# Recognizing an Arginine-Rich Groove: A Three-Helix Minibinder on a DUF1697 Protein

The target is a DUF1697 domain-containing protein from *Fundicoccus ignavus*. Its chosen site poses a mixed chemical problem: several arginines and lysines stand among tyrosines, small nonpolar residues and exposed strand backbone. A binder must answer the positive charge, cover the greasy patches and satisfy the polar groups between them. Structures and binding outcomes alike are computed here, and experiments might show something different.

Target sequence: MGYILLLRAINVGGRNRVVMAELKQQLADLGFTQVISYINSGNLIFNSTLDRHQTRHTIQNMFQDFYDFELPFALISVTDFRQEYENLPDWWFLDNFYRQNILFFLPAYFDTKPFELMEPAGERIHFGNLAVYWAVLDEMTYKRSSYVKITGDAFYKQVTIRNLNTLKKLYELSENY

Starting design, a 63-residue minibinder: MKEREDEVEDQFFALLEAAAESGIKNPEEFEAAEKMYFEVMDNGNEEEMESFIKILEKAMEKL

Modelled complex:
């Protein structure tokens, strides 16, 4: 089964270093196959013969063996990811937003209360099963948005964020899994 | 170039994530990183992207 691995807070300012070539080899040594990565923020796709829970546990144990810092991550089946992407609301695919960000849920999150906002003028929010999908029409709205104000919120600690182009790239790359 | 820009933006998100883990709110270095992020994403060239990386390094030192 295909899985997408999303790492949180790596390779920032010379800290929490994860070398993608080494990580890919570490995953291959666990018996995962067709291991690829996209950019240094830690976006990987691979095949596993294990279920999602067992795959996650195997990766957690390997991370403890190879990395001396906390390495939080999201693990999403390719099937679930592609189904959610293809069922996103029509407005998500309009080409009229200044920014579109995806806040992927970490495993510890799923039963906490995500923020629920009326869509303020200039913002759109969709709560998916795997992530929150946020879009903003212009730069001024982005700077004043609820998104920017929640950086200290407990919800923000329970997600890992990607931009629209990274999401699209993951959708493209996952086609072969 | 698009891949470089995506990496820069995702690194800004990684900084915000690291700050949230540490409980730091509104530090001067994170405000500088936010300001430079907007400049890089709107008008960025290679020199501005390199300057942004240095600002990220300073912000991470406060964690």
């Amino acid at each position: 089964m295909g899985y997408i691995l999303l790492l949180r807070a790596i390779n920032v300012g010379g800290r929490n270093r994860v070398v993608m070539a080494e990580l890919k080899q570490q995953l291959a040594d666990l018996g995962f196959t067709q291991v690829i990565s996209y950019i240094n923020s830690g976006n990987l796709i691979f095949n596993s013969t294990l279920d999602r829970h067992q795959t996650r546990h195997t990766i957690q144990n390997m991370f403890q063996d190879f990395y001396d810092f906390e390495l939080p991550f999201a693990l999403i089946s390719v099937t679930d990811f592609r189904q959610e992407y293809e069922n996103l609301p029509d407005w998500w695919f309009l080409d009229n937003f200044y920014r579109q960000n995806i806040l992927f849920f970490l495993p510890a999150y799923f039963d906490t209360k995500p923020f629920e906002l009326m869509e303020p003028a200039g913002e759109r929010i969709h709560f998916g099963n795997l992530a929150v999908y946020w879009a903003v029409l212009d730069e001024m709205t982005y700077k004043r948005s609820s998104y920017v104000k929640i950086t200290g919120d407990a919800f923000y600690k329970q997600v890992t964020i990607r931009n629209l182009n990274t999401l699209k790239k993951l959708y493209e790359l996952s086609e072969n899994y | 170039m698009k891949e470089r820009e995506d990496e820069v933006e995702d690194q800004f998100f990684a900084l915000l994530e690291a700050a949230a883990e540490s409980g730091i709110k509104n530090p001067e270095e994170f405000e500088a990183a936010e300001k430079m992020y907007f400049e890089v994403m709107d008008n960025g060239n290679e020199e501005e992207m390199e300057s942004f990386i240095k600002i990220l390094e300073k912000a991470m030192e406060k964690l």

In the starting model, the binder's helix 1 crosses target residues Ala9, Tyr38 to Ser41 and Thr160 to Asn165, with acidic side chains near Arg8 and Arg99. Helix 2 meets Tyr98, Arg99, Tyr142 and Lys143, and helix 3 lies by Val12 to Arg15. This design is the first "current lead".

## 1. Positions 7 and 17

This variant carried threonine in place of Glu7 and asparagine in place of Glu17, both in helix 1. It was predicted to bind worse than the current lead, which stayed. Glu7 had hydrogen-bonded to target Asn40. Glu17 had packed on Arg8 and Thr160 and hydrogen-bonded to Thr160 and to the backbone of Ala9 and Ile161. The model found no dependable placement for the variant, so no new contacts can be read. Threonine's shorter reach toward Asn40 may have contributed, but the substitutions were not separated.

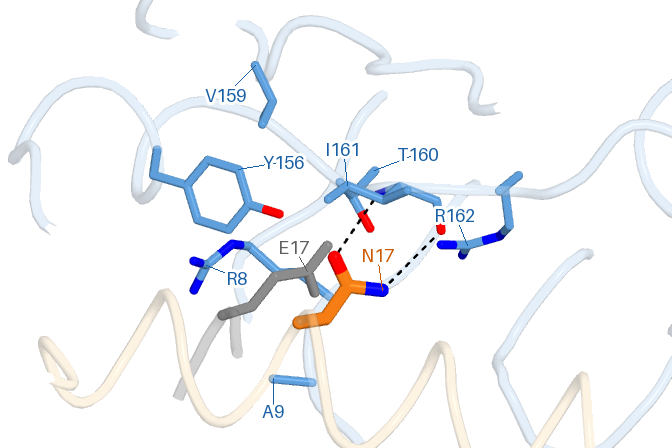
Asparagine in place of Glu17, with the old side chain gray, the new one orange and target residues, including Arg8, Ala9, Thr160 and Ile161, blue. In every panel, a dashed line is a polar contact in that particular model; the description keeps to bonds found in a majority of the models.

## 2. Positions 3, 6 and 42

Phenylalanine replaced both Glu3 and Asp6 in helix 1, and lysine replaced Asp42 in helix 2. The combination was predicted to impair binding, and the current lead was kept. Glu3 had packed on target Tyr38 and Ile39; Asp6 had hydrogen-bonded to Tyr38, Asn163 and Asn165; Asp42 had hydrogen-bonded to Tyr98, though close to the like-charged Glu139. The variant's docking was too uncertain to show replacements. Phenylalanine's side chain cannot hydrogen-bond as Asp6 did, a plausible part of the loss.

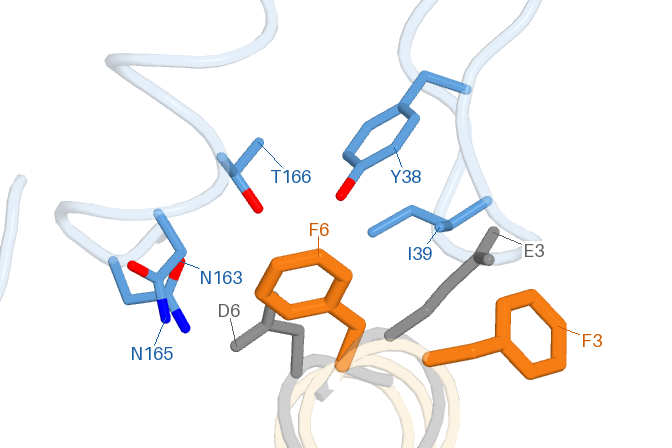
Phenylalanine in place of Glu3 and Asp6, near target Tyr38, Ile39, Asn163, Asn165 and Thr166.

## 3. Position 6

Here the sole substitution was asparagine in place of Asp6. Predicted binding was essentially unchanged, and the current lead stayed. Asparagine kept the hydrogen bonds to target Tyr38 and Asn163 and the packing on Asn165, while its hydrogen bond to Asn165 gave way to one with Thr166. The two side chains are similar in size and both polar, which probably explains the tie; a full negative charge seems unnecessary here.

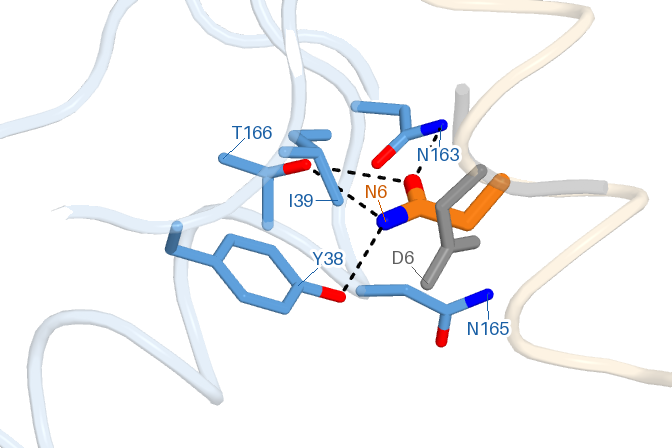
Asparagine in place of Asp6, near target Tyr38, Asn163, Asn165 and Thr166.

## 4. Positions 6 and 17

Leucine went in place of Asp6 and serine in place of Glu17. This pair was predicted to bind worse than the current lead, which was retained. At stake were Asp6's hydrogen bonds to target Tyr38, Asn163 and Asn165, and Glu17's contacts around Arg8, Ala9, Thr160 and Ile161. No reliable bound arrangement emerged to show what survived. Leucine's nonpolar side chain offers no hydrogen bonds to this polar patch, a likely handicap, but serine's share is unknown.

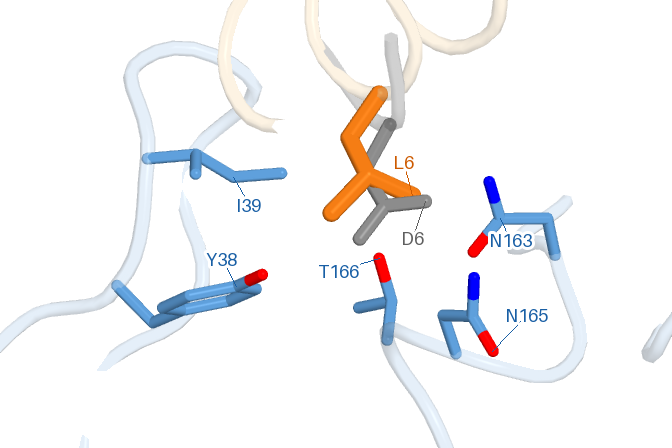
Leucine in place of Asp6, laid onto the earlier design's pose near target Tyr38, Asn163 and Asn165.

## 5. Positions 13 and 56

Proline took the place of Phe13 in helix 1, and phenylalanine that of Leu56 in helix 3. Together they were predicted to impair binding, leaving the current lead in place. Phe13 had packed on target Asn101, Ile161, Arg162 and Asn163, whereas Leu56 had only grazed Gly13. The model could not settle the variant on the site. Proline disfavors the middle of a helix and lacks phenylalanine's aromatic bulk, so it may have done most of the harm, though no variant isolated it.

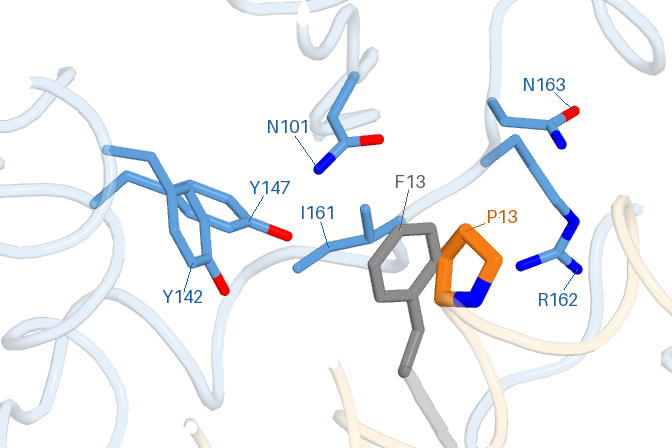
Proline in place of Phe13, near target Asn101, Ile161, Arg162 and Asn163.

## 6. Position 41

One helix 2 residue changed: phenylalanine in place of Met41. The variant was predicted to bind about as well as the current lead, which did not change. Both side chains packed on target Arg99. Elsewhere, Asp10 exchanged its contacts with Ser41 for packing on Arg162, Asp6 lost its hydrogen bond to Tyr38, and Asp42 gained packing on Tyr98. Met41 and its replacement are both large and nonpolar, which may be why either served.

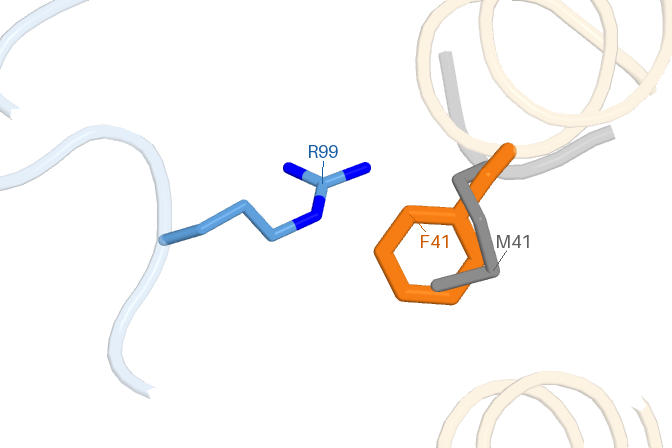
Phenylalanine in place of Met41, beside target Arg99.

## 7. Positions 3 and 21

Glutamine replaced Glu3 and aspartate replaced Glu21, at opposite ends of helix 1. No real difference in binding was predicted, so the current lead held. Glutamine still packed on target Tyr38 and Ile39. Aspartate kept the salt bridge to Arg8 but not the packing on it, and Asp10 lost its contacts with Ser41. Preserving negative charge opposite Arg8 probably helped keep the balance.

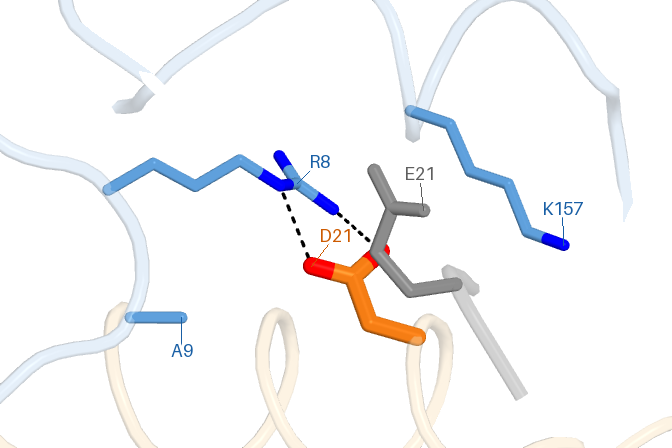
Aspartate in place of Glu21, near target Arg8, Ala9 and Lys157.

## 8. Positions 15, 56 and 61

Valine stood in for Leu15 in helix 1, while methionine and phenylalanine replaced Leu56 and Glu61 in helix 3. The variant was predicted to bind on a par with the current lead, which remained. Valine packed on target Val12, which Leu15 had only brushed. Methionine lost Leu56's loose contact with Gly13, and phenylalanine merely skimmed Gly13 and Arg15. Met60 lost its packing on Val12, and Asp10 shifted from Ser41 to Arg162. The replaced side chains had touched the target only lightly, so a small effect is unsurprising.

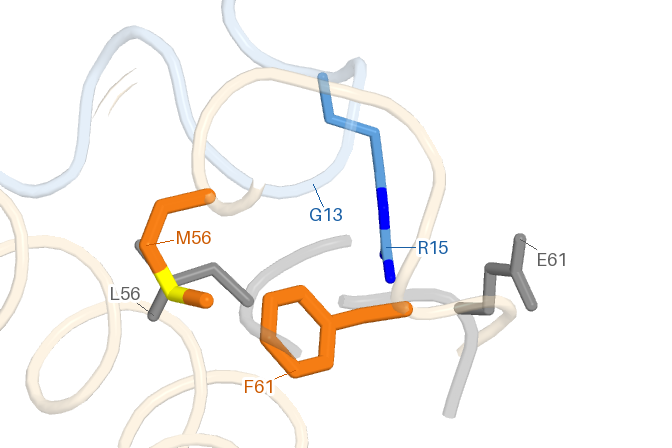
Methionine in place of Leu56 and phenylalanine in place of Glu61, near target Gly13 and Arg15.

## 9. Positions 11 and 17

Arginine in place of Gln11 joined aspartate in place of Glu17. This variant was predicted to bind worse, and the current lead stood. Gln11 had made only light contact with target Asn11 and Val12; Glu17 had held its network around Arg8, Ala9, Thr160 and Ile161. The model gave no trustworthy arrangement for comparison. Arg11 added positive charge facing an already basic site, which may have hurt, but the shorter acid at position 17 cannot be excluded.

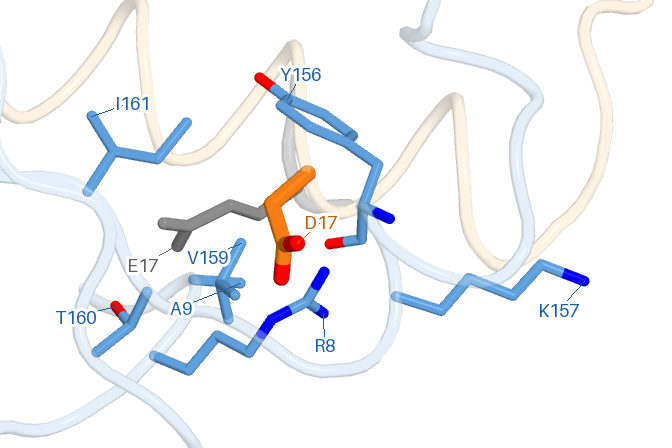
Aspartate in place of Glu17, laid onto the earlier design's pose near target Arg8, Ala9, Thr160 and Ile161.

## 10. Positions 3, 6 and 25

Phenylalanine again replaced Glu3 and Asp6, now with leucine in place of Lys25. Binding was predicted to be worse than the current lead's, so nothing carried forward. Lys25, in the loop after helix 1, had no steady target contact, while Glu3 and Asp6 had engaged Tyr38, Ile39, Asn163 and Asn165. Again the binder found no firm placement. With Asp42 intact this time, the two phenylalanines are the likelier common problem, perhaps because they bring nonpolar bulk to a partly polar patch.

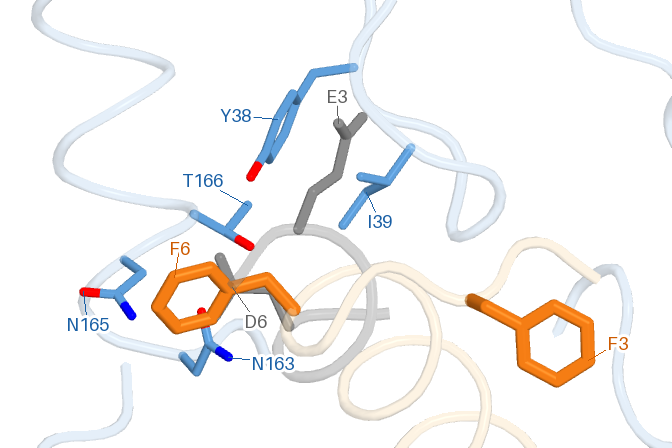
Phenylalanine in place of Glu3 and Asp6, laid onto the earlier design's pose near target Tyr38, Ile39, Asn163 and Asn165.

## 11. Positions 7, 10 and 21

Glutamine replaced both Glu7 and Asp10, and aspartate replaced Glu21, all in helix 1. The variant was predicted to bind far better and became the current lead. Gln7 gave up the hydrogen bond to target Asn40 but packed on Ile39 and Asn40. Gln10 lost hydrogen bonds to Ser41 and Thr166, yet packed on Ile39, Ser41 and Arg162 and hydrogen-bonded to the backbone of Ile161 and Asn163. Asp21 kept its salt bridge to Arg8. Glutamine can hydrogen-bond without carrying charge, which may suit the uncharged Ile39 to Ser41 stretch, but the three effects were not isolated.

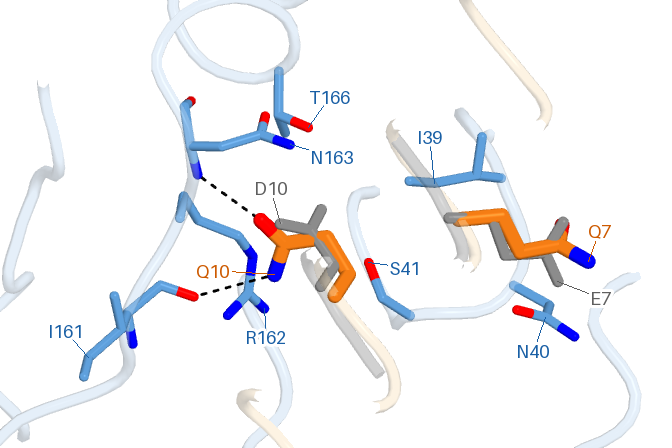
Glutamine in place of Glu7 and Asp10, near target Ile39, Asn40, Ser41, Ile161 and Asn163.

## 12. Positions 20, 34 and 38

Glutamine replaced Ala20 in helix 1; aspartate and lysine replaced Glu34 and Phe38 in helix 2. The set was predicted to impair binding, and the current lead was unchanged. Gln20 kept packing on target Tyr156 and exchanged Thr151 for Lys157. Asp34 gained a salt bridge to Arg99 and contacts with Tyr142, while Glu9 lost its own salt bridge to Arg99. Lys38 gave up Phe38's packing on Tyr142 and Lys143 for packing on Tyr98 and hydrogen bonds to the backbone of Phe97 and Tyr98. Losing aromatic packing beside Tyr142 may have outweighed the gains.

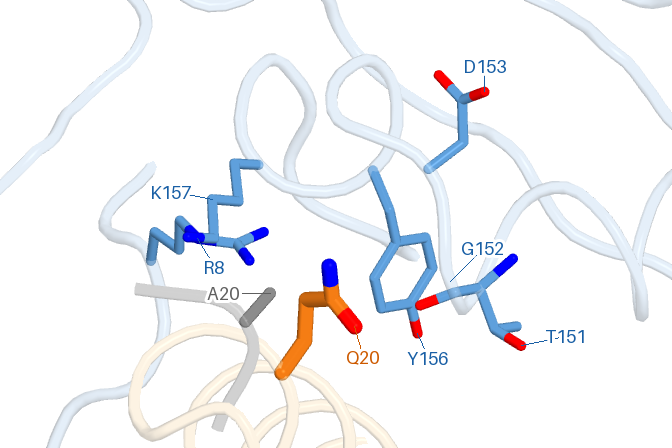
Glutamine in place of Ala20, near target Thr151, Tyr156 and Lys157.

## 13. Position 27

Serine replaced Pro27, in the loop after helix 1. Alone, it was predicted to improve binding, and the variant became the current lead. Neither residue had a steady target contact. The visible changes were losses: Leu15 no longer packed on target Val12, nor Glu17 on Tyr156. The contacts therefore do not explain the gain.

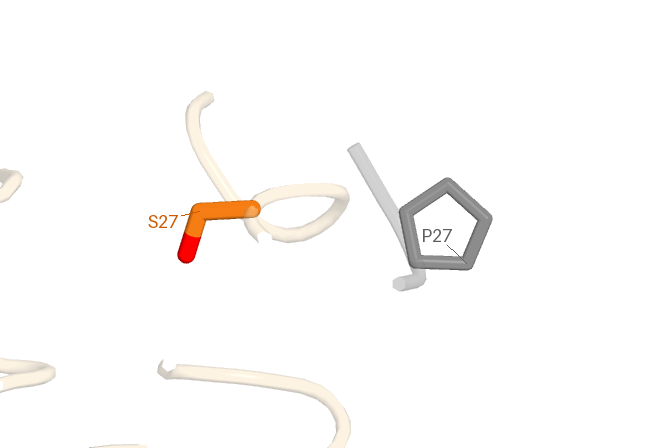
Serine in place of Pro27, with the old binder laid onto the new pose and no target residue close enough to be drawn.

## 14. Positions 21 and 63

Glutamate returned in place of Asp21, and arginine replaced Leu63 at the binder's end. Binding was predicted to be far worse, so the current lead was kept. Glu21 retained the salt bridge to target Arg8. Leu63 had made a hydrogen bond to Arg15 through its own backbone; Arg63 instead packed on Arg15 with like charges close together. Asp42 also lost its salt bridge to Arg99. Repulsion at Arg15 is a reasonable suspect, though the pair was tested only together.

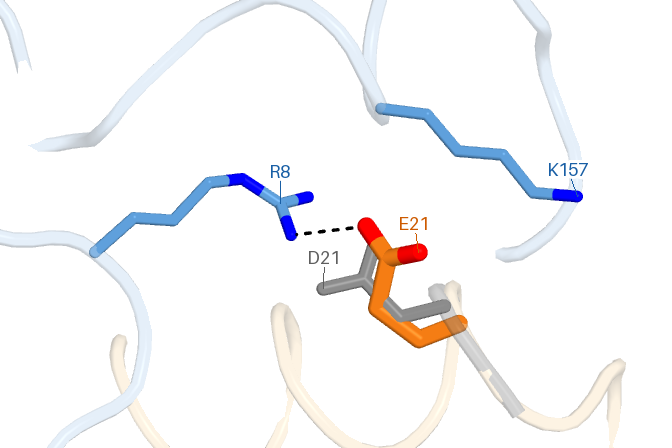
Glutamate in place of Asp21, near target Arg8 and Lys157.

## 15. Positions 14 and 60

Asparagine replaced Ala14 in helix 1, and glycine replaced Met60 in helix 3. The variant was predicted to bind better and became the current lead. Asn14 kept Ala14's packing on target Ala9 and added a hydrogen bond to the backbone of Ile10. Gly60 lost Met60's packing on Val12 and Arg15, leaving only light contact. Asp6 gained packing on Tyr38 and Ile39, while Gln10 lost Ile39 and its hydrogen bond to the Asn163 backbone. Asn14's added polar contact may have helped, but glycine's part remains unresolved.

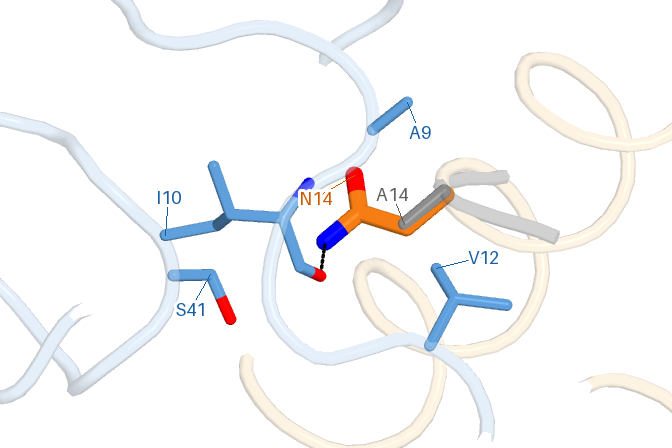
Asparagine in place of Ala14, near target Ala9, Ile10, Val12 and Ser41.

## 16. Positions 17 and 18

Proline replaced Glu17 and methionine replaced Ala18, neighbors in helix 1. The pair was predicted to bind worse, and the current lead stayed. Pro17 lost the hydrogen bonds to target Thr160 and the backbone of Ala9 and Ile161, keeping packing on Ala9 and gaining Tyr156. Met18 spread Ala18's packing on Val12 to Ala9, Ile10, Arg15 and Asn16. That broader coverage did not rescue the variant, perhaps because proline strains a helix.

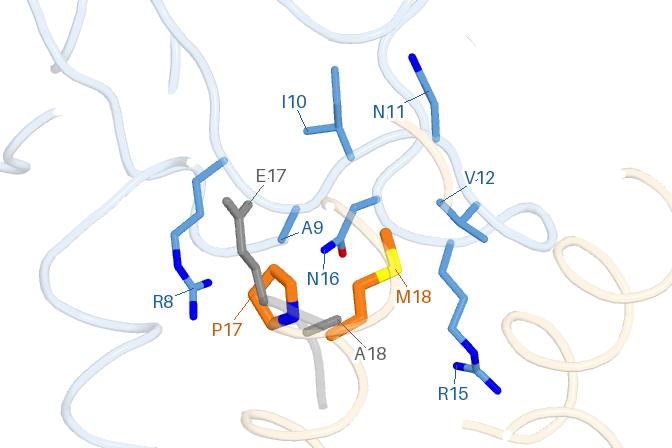
Proline in place of Glu17 and methionine in place of Ala18, near target Arg8, Ala9, Ile10, Val12 and Arg15.

## 17. Positions 6, 7 and 21

Tyrosine replaced Asp6, arginine replaced Gln7, and glycine replaced Asp21. Together they were predicted to impair binding, so the current lead remained. Tyr6 lost Asp6's side-chain hydrogen bonds to target Tyr38, Asn163 and Asn165, keeping packing on Asn165 and a hydrogen bond from its own backbone to Asn163. Arg7 still packed on Ile39. Gly21 lost the salt bridge to Arg8; having no charged side chain, it could not replace that pairing, one probable cost among three changes.

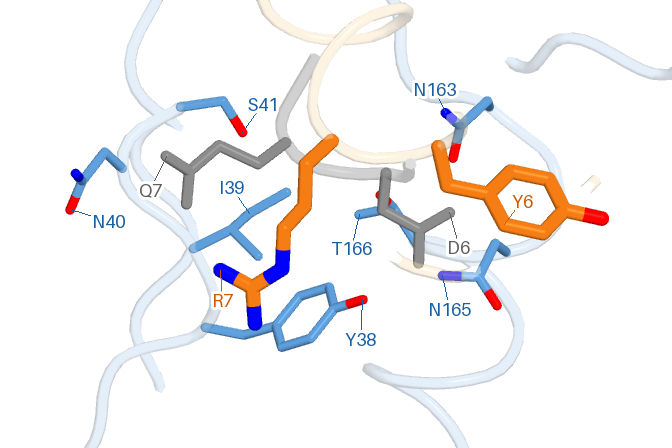
Tyrosine in place of Asp6 and arginine in place of Gln7, near target Tyr38, Ile39, Asn163 and Asn165.

## 18. Position 17

Serine alone replaced Glu17. Predicted binding was about the same, and the current lead was not displaced. Glu17's hydrogen bonds to target Thr160 and the backbone of Ala9 and Ile161 disappeared, as did its packing on Arg8 and Thr160. Serine kept packing on Ala9 and made a hydrogen bond to Arg8 through its own backbone. Glu17's rich network thus seems to matter less than it looks, perhaps because small, polar serine is easily accommodated.

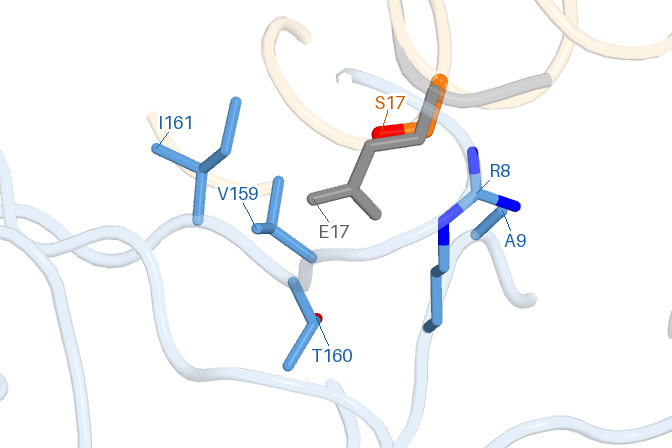
Serine in place of Glu17, near target Arg8, Ala9, Thr160 and Ile161.

## The final design and what this site favors

The best design overall was the variant with Asn14 and Gly60, which also carried Gln7, Gln10, Asp21 and Ser27. It was predicted to bind far better than the starting design.

Final design: MKEREDQVEQQFFNLLEAAADSGIKNSEEFEAAEKMYFEVMDNGNEEEMESFIKILEKAGEKL

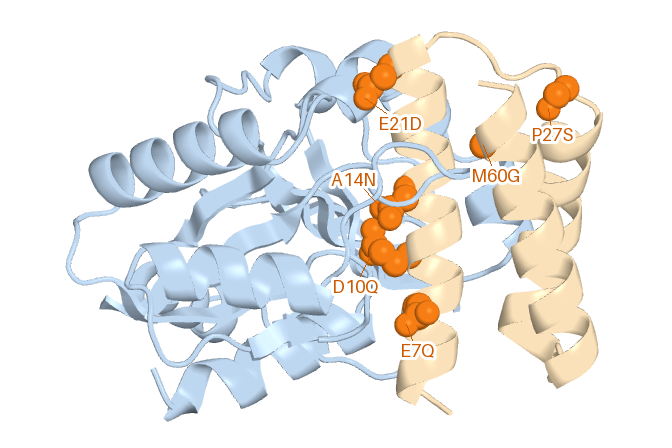
The whole final complex, with the target pale blue, the binder pale orange and the side chains that differ from the start shown as orange spheres.

The predictions favor a helix 1 that carries most of the interface. Position 6 wants a small polar side chain: aspartate and asparagine tied, while phenylalanine, leucine and tyrosine appeared only in weaker combinations. Glutamate or glutamine suits position 3, beside target Tyr38 and Ile39. Glutamine at positions 7 and 10 accompanied the largest predicted gain, and asparagine at 14 a further one. Position 13 appears to want phenylalanine's bulk against Ile161 and Arg162. An acid at 21 can pair with Arg8. Position 17 is more forgiving than its contacts suggest, since serine alone matched glutamate, but proline is best avoided there.

On helix 2, the predictions favor phenylalanine at 38 by Tyr142 and Lys143, a large nonpolar residue at 41 against Arg99, and aspartate at 42 by Tyr98 and Arg99. Serine at 27 helped for reasons the contacts do not reveal. New positive charge near the target's arginines deserves caution, especially at 63 beside Arg15, although every such substitution was tested in company. Adding contact is no guarantee either: broader packing and new salt bridges also appeared in variants predicted to bind worse.